Mutating a minibinder against a GSKIP domain-containing protein

The target was a GSKIP domain-containing protein from Hydroidolina.

Target sequence: MAEESNLLQEVDLLIKDVQFALNVIKLSDILPQSPNEVYLNIETKETEKFTIQLTSQGFKVVAHQFDQNDENGSAKYPTPFETINALLEHISPSFVELFGNALKQKLEALQSAQDAENE

Starting binder sequence: MSEITILFYLFREILRQIGDKEMERELIEAYREYQSSNDEETRRRAKNFLYELFSKLMRKLSQ

All structures and outcomes here were computed predictions, not laboratory measurements.

With Leu7→Val and Phe11→Tyr in its first helix, the first design was predicted to rank alongside the starting sequence. The shorter Val7 kept target Phe99 but no longer reached Val96, while Tyr11 kept target Leu103 and lost Phe99. Binder Tyr51 picked up target Val96, perhaps compensating for the thinner packing. The starting binder remained the parent sequence, the best so far and the base for further mutations.

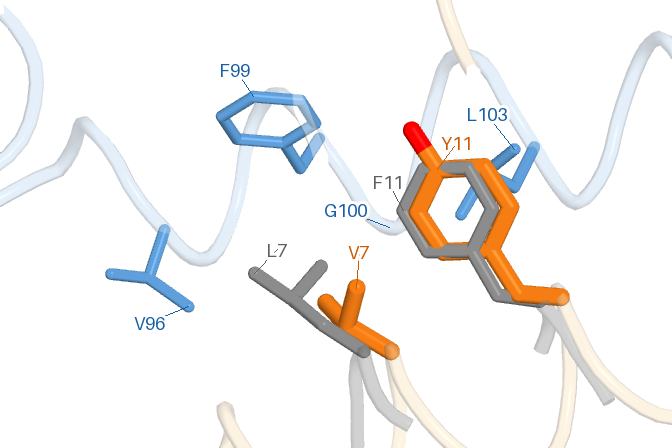
Leu7→Val and Phe11→Tyr, with old side chains in gray, new ones in orange, and target Val96, Phe99, Gly100 and Leu103 in blue. Here and below, any dashes link polar atoms that lie close in one sampled model; the text counts only contacts that most of the models share.

Predicted binding after Glu13→Gln and Gln17→Arg, further along helix 1, was about the same. Gln13 lay against target Leu107 as the glutamate had. Where Gln17 had only grazed the target, the longer arginine reached its Leu110 and Gln111 and hydrogen-bonded to Gln114. These added contacts brought no net benefit, and neither mutation was kept.

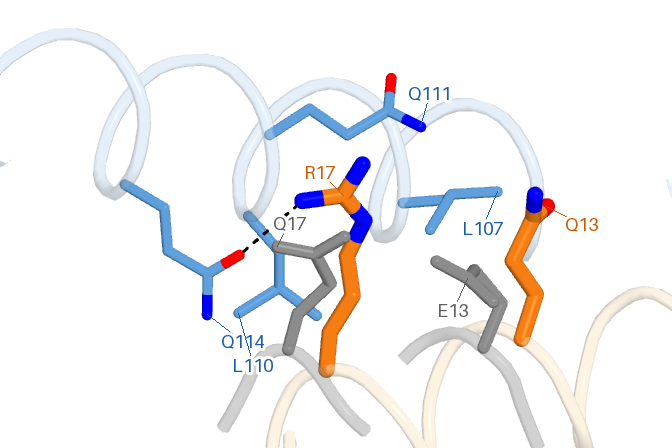
Gln17→Arg and Glu13→Gln beside target Leu107, Leu110, Gln111 and Gln114.

The design bearing Glu13→Ala and Ser62→Asn was expected to stick to the target better than the parent sequence. Ala13 still met target Leu107, without placing a charge beside that nonpolar side chain. At the end of helix 3, Asn62 hydrogen-bonded to target Lys106, which the shorter serine had hardly reached. Either change could have helped, and both entered the parent sequence.

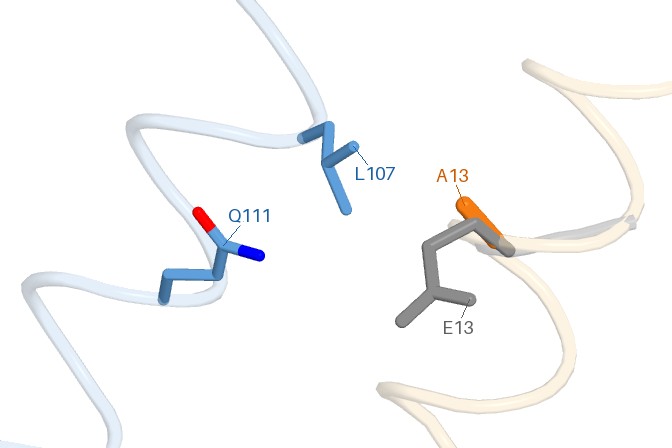
Glu13→Ala with target Leu107 and Gln111.

With Ser55→Phe in helix 3, the binder ranked far above the parent sequence in the predictions. Serine had offered a hydrogen bond to target Asn85, whereas the ring nestled against target Asp17, Val18, Ile84 and Phe99. Binder Asn48 also gained hydrogen bonds to target Thr83 and Asn85. The phenylalanine probably filled a largely hydrophobic hollow that serine had left empty, and it was carried forward.

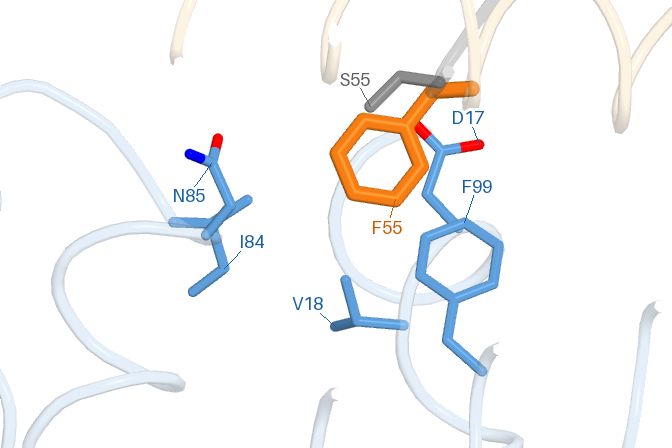
Ser55→Phe among target Asp17, Val18, Ile84, Asn85 and Phe99.

Modelled binding after Gln17→Leu was weaker. In this parent sequence, binder Gln17 rested on target Gln111 and hydrogen-bonded to Gln114. Leucine touched target Leu110 and Gln114, but its side chain could form no hydrogen bond. The exchange apparently cost more than it returned, and the mutation was set aside.

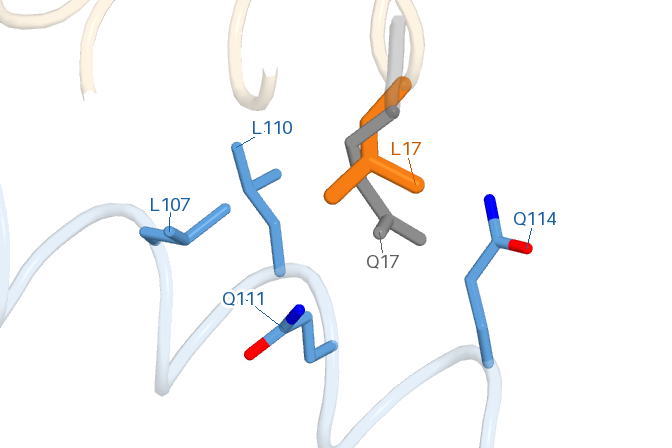
Gln17→Leu near target Leu107, Leu110, Gln111 and Gln114.

The design bearing Ala13→Asn, Ile18→Asn and Arg59→Lys was predicted to hold the target far worse than the parent sequence. In helix 1, Ala13 and Ile18 had covered target Leu107 and Leu110, while Arg59 in helix 3 had touched target Leu13 and formed a salt bridge with target Asp17. The mutant could not be placed reliably on the target, leaving no new contacts to interpret. Polar amides facing leucines and an altered salt bridge were both possible causes. All three mutations were dropped.

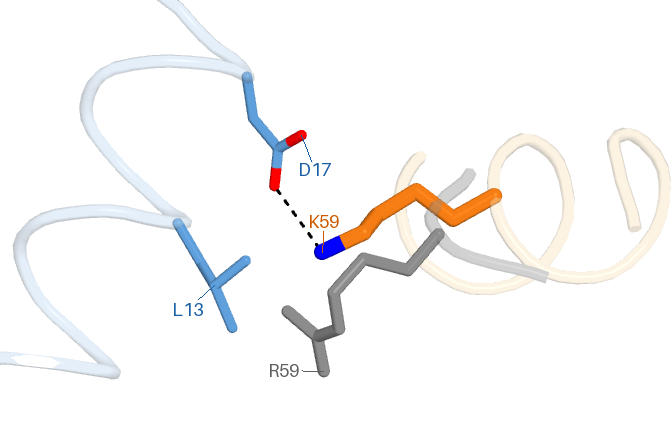
Arg59→Lys with target Leu13 and Asp17.

With Glu3→Gly and Phe11→Met in helix 1, the binder was predicted to rank above the parent sequence. Gly3 scarcely reached target Val96, where the glutamate had rested, and Met11 made no lasting contact in place of the ring's packing on target Phe99 and Leu103. However, binder Leu7 gained target Leu103, and binder Met58 gained target Lys106. The neighbours may have settled more comfortably, though the contacts did not clearly explain the gain. Both mutations were kept.

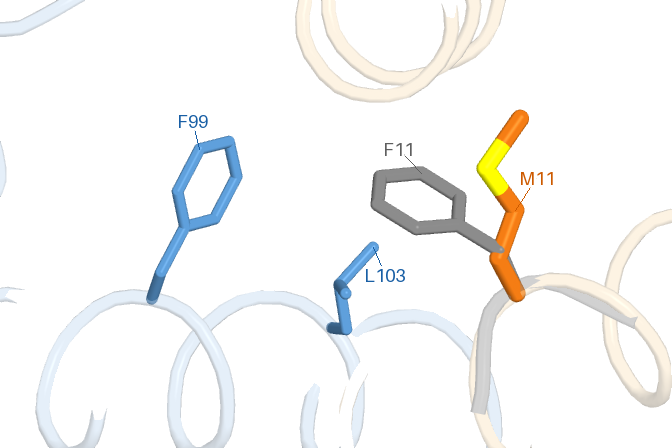
Phe11→Met beside target Phe99 and Leu103.

Computed binding after Gln17→Leu, Leu27→Ala and Phe54→Leu was stronger. In helix 3, Leu54 touched target Leu103 as well as the Phe99 that the ring had met. Position 27, in helix 2, had no stable target contact before or after. Leu17 gave up the hydrogen bond to target Gln114 and only skimmed the surface. Because Gln17→Leu alone had been unfavorable earlier, a better fit at position 54 was a plausible explanation, but it was not isolated. All three joined the parent sequence.

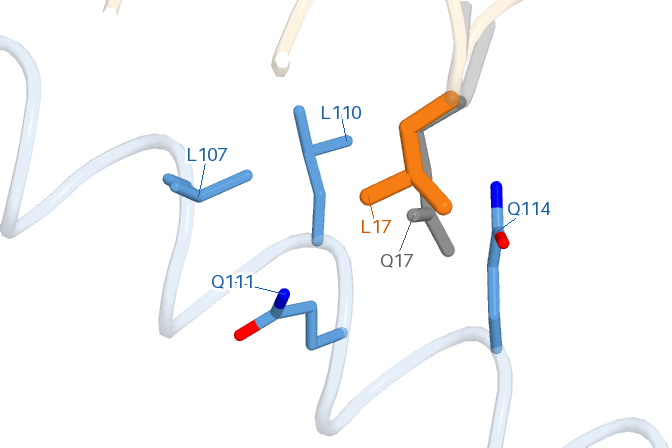
Gln17→Leu alongside target Leu107, Leu110, Gln111 and Gln114.

The design bearing Gln35→Glu in helix 2 and Thr42→Ile in helix 3 was expected to stick about as well as the parent sequence. Neither position engaged the target consistently with either side chain, which probably explained why the added charge and hydrophobicity mattered little. The parent sequence stayed unchanged.

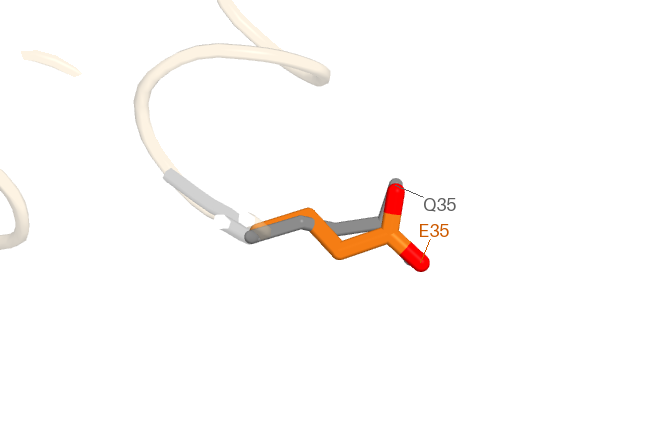
Gln35→Glu, with no target residue close enough to be drawn.

With Leu7→Phe and Leu54→Phe, the binder fell far below the parent sequence in the predicted ranking. Both rings retained target Phe99 and Leu103, but Phe7 lost target Val96 while Phe54 added target Phe20. Earlier parent sequences had accommodated Phe54, so the trouble may have been Phe7, or crowding from two rings on the same patch. Both leucines stayed.

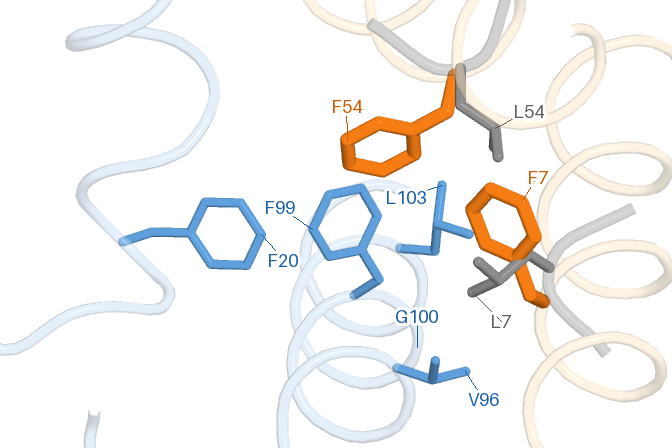
Leu7→Phe and Leu54→Phe around target Phe20, Val96, Phe99, Gly100 and Leu103.

Predicted binding after Ile14→Phe in helix 1 was weaker. Isoleucine had sat against target Leu103 and Leu107, whereas the ring left Leu103 and lay on Lys106, Leu107 and Leu110. Binder Leu7, Ala13 and Ile18 also lost their respective contacts with target Leu103, Leu107 and Leu110. Although hydrophobic, the larger side chain seemed to hold its neighbours away from the target, and it was not kept.

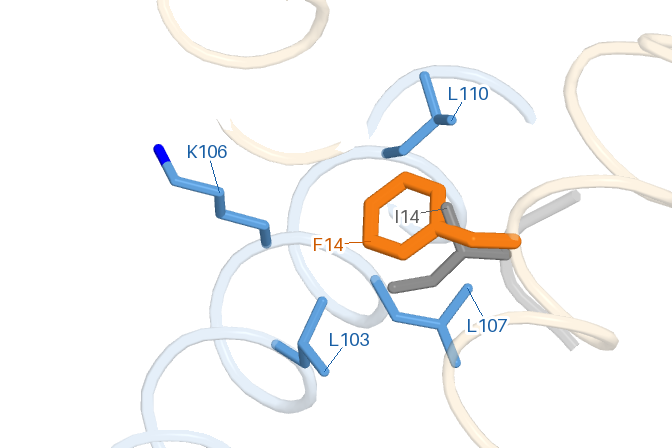
Ile14→Phe with target Leu103, Lys106, Leu107 and Leu110.

The design bearing Leu17→Ile and Lys47→Asp was modelled as binding about as well as the parent sequence. Ile17 settled on target Leu110, which leucine had only brushed. In helix 3, Asp47 replaced a salt bridge to target Glu89 with a close approach of like charges. Either the effects offset each other or the salt bridge was worth little, as is common for those exposed to water. Neither mutation was adopted.

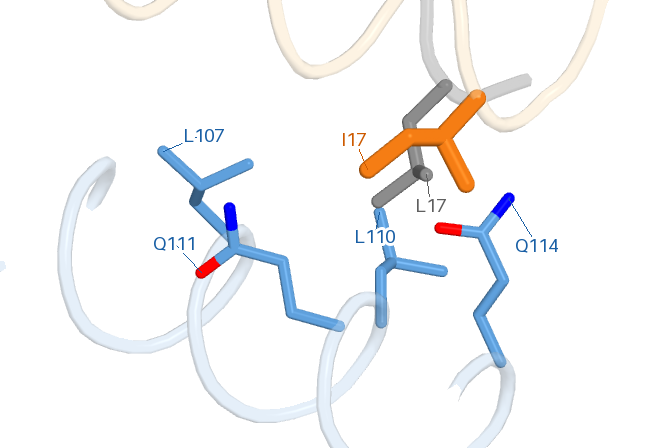
Leu17→Ile near target Leu107, Leu110, Gln111 and Gln114.

With Leu10→Ile and Tyr51→Pro, the binder was predicted to rank far below the parent sequence. Leu10 had spanned target Gly100, Leu103 and Lys104, but isoleucine held only Leu103. Tyr51 had covered target Asn85, Glu89, Phe95 and Phe99 and hydrogen-bonded to Glu89, whereas proline retained only Asn85. Lacking a backbone amide hydrogen, proline may also have distorted helix 3, consistent with binder Lys47 and Asn48 losing their links to target Glu89 and Thr83. The two effects could not be separated, and both mutations were discarded.

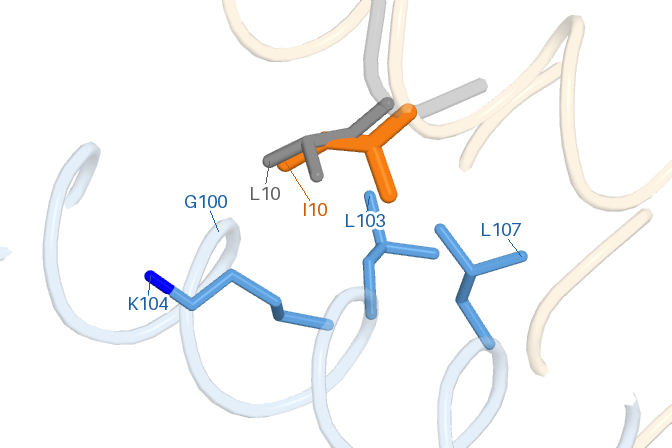
Leu10→Ile beside target Gly100, Leu103, Lys104 and Leu107.

Binding after Gly3→Ala, Phe55→Thr and Leu61→Asn was computed to be weaker. Ala3 restored packing on target Val96, and Asn61 stayed against target Lys106 as leucine had. Thr55, however, reached only target Asp17 in the hollow that the ring had occupied, and binder Asn48 and Asn62 lost their hydrogen bonds to the target. Emptying that hollow seemed the likeliest cause, and the parent sequence was retained.

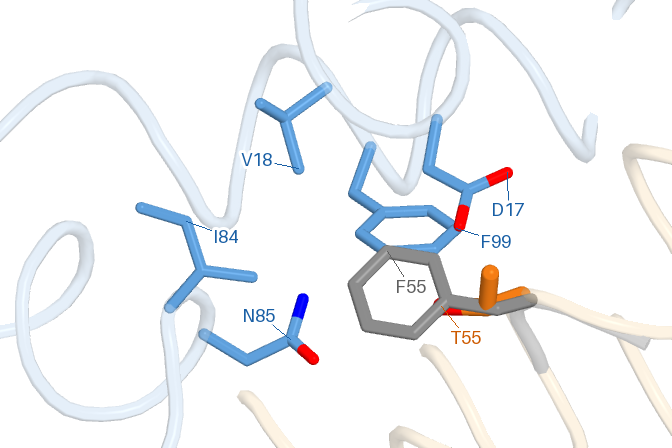
Phe55→Thr among target Asp17, Val18, Ile84, Asn85 and Phe99.

The design bearing Leu10→Asp and Phe55→Glu was expected to stick far worse than the parent sequence. Asp10 kept target Leu103 but lost Gly100 and Lys104. Glu55 touched target Phe99 and hydrogen-bonded to Asn85, yet lost Val18 and Ile84 and brought its negative charge close to target Asp17. This repulsion, with the cost of stripping water from charges on hydrophobic surfaces, probably outweighed the new hydrogen bond. Neither mutation was kept.

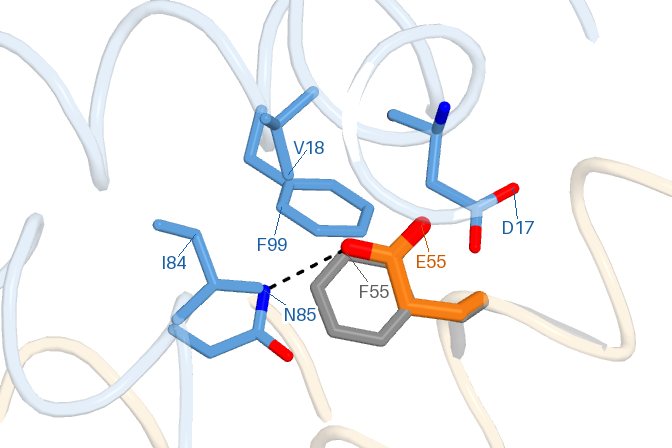
Phe55→Glu with target Asp17, Val18, Ile84, Asn85 and Phe99.

With Leu61→Val near the end of helix 3, the binder ranked alongside the parent sequence in the predictions. Valine preserved the packing on target Lys106 and added a backbone hydrogen bond to it, while binder Ile18 lost target Leu110 and binder Met58 lost target Phe99. These shifts appeared to balance, and Leu61 stayed.

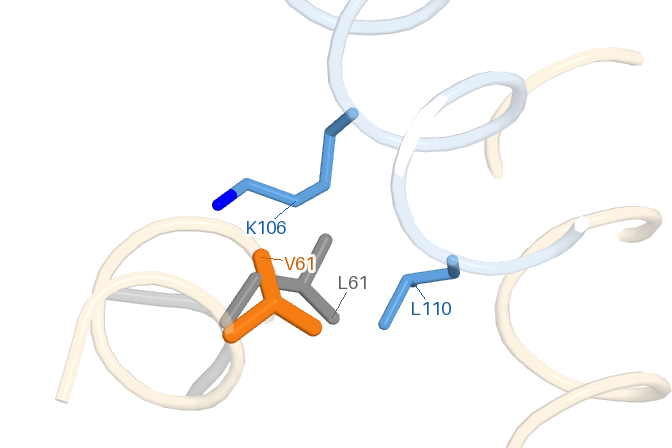
Leu61→Val beside target Lys106 and Leu110.

Predicted binding after Ala13→Ser and Ile18→Gly in helix 1 was about the same. The small serine rested on target Leu107 as alanine had, while glycine abandoned the isoleucine's contact with target Leu110. This suggested that packing on Leu110 contributed little. The mutations were not carried forward.

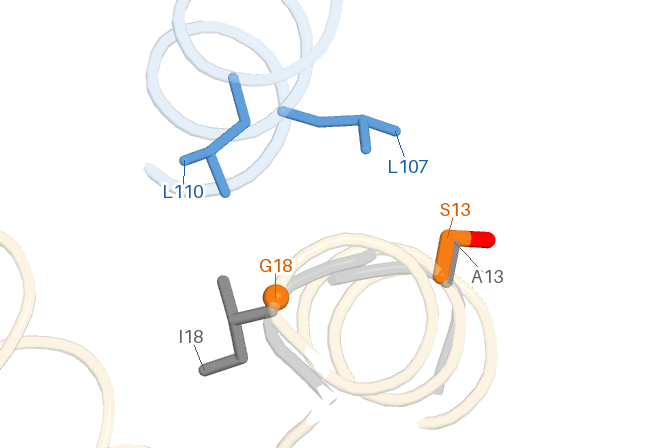
Ala13→Ser and Ile18→Gly with target Leu107 and Leu110.

The best design overall was the eighth, which had accumulated Glu3→Gly, Phe11→Met, Glu13→Ala, Gln17→Leu, Leu27→Ala, Phe54→Leu, Ser55→Phe and Ser62→Asn. It was predicted to bind far better than the starting sequence, and its interface was modelled with confidence.

Final binder sequence: MSGITILFYLMRAILRLIGDKEMEREAIEAYREYQSSNDEETRRRAKNFLYELLFKLMRKLNQ

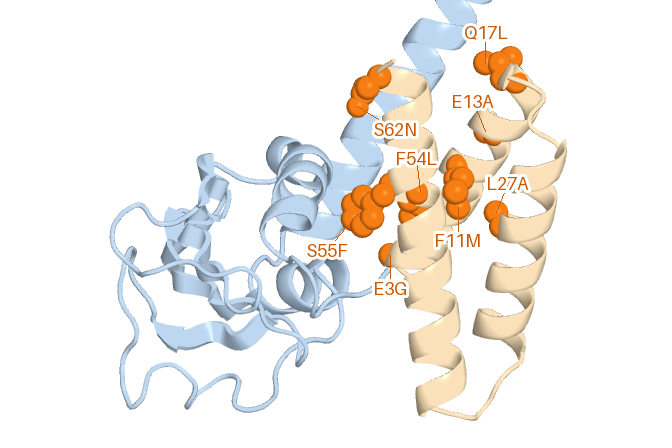
The whole final complex, with the target in pale blue, the binder in pale orange, and side chains that differ from the start as orange spheres.

The predictions favored a binder whose first and third helices covered the target's hydrophobic stripe of Val96, Phe99, Leu103 and Leu107 with medium-sized nonpolar side chains, namely binder Leu7, Leu10, Ile14, Leu54 and Met58, with a small residue at position 13. The clearest single preference was for a large hydrophobic ring at binder position 55, against target Val18, Ile84 and Phe99. Nearby, binder Tyr51 combined aromatic packing with a hydrogen bond to target Glu89.

Around this core, the favored design paired binder Asn48 with target Thr83 and Asn85, binder Arg44 with target Glu82, binder Arg59 with target Asp17, and binder Asn62 with target Lys106, although none of these pairs was tested alone. Binder positions 18, 35, 42, 47 and 61 each tolerated some change. The predictions argued against a bulky ring at position 14 and, on the evidence of combined mutations, against rings at both 7 and 54, acidic residues at 10 and 55, a small polar residue at 55, and proline within helix 3.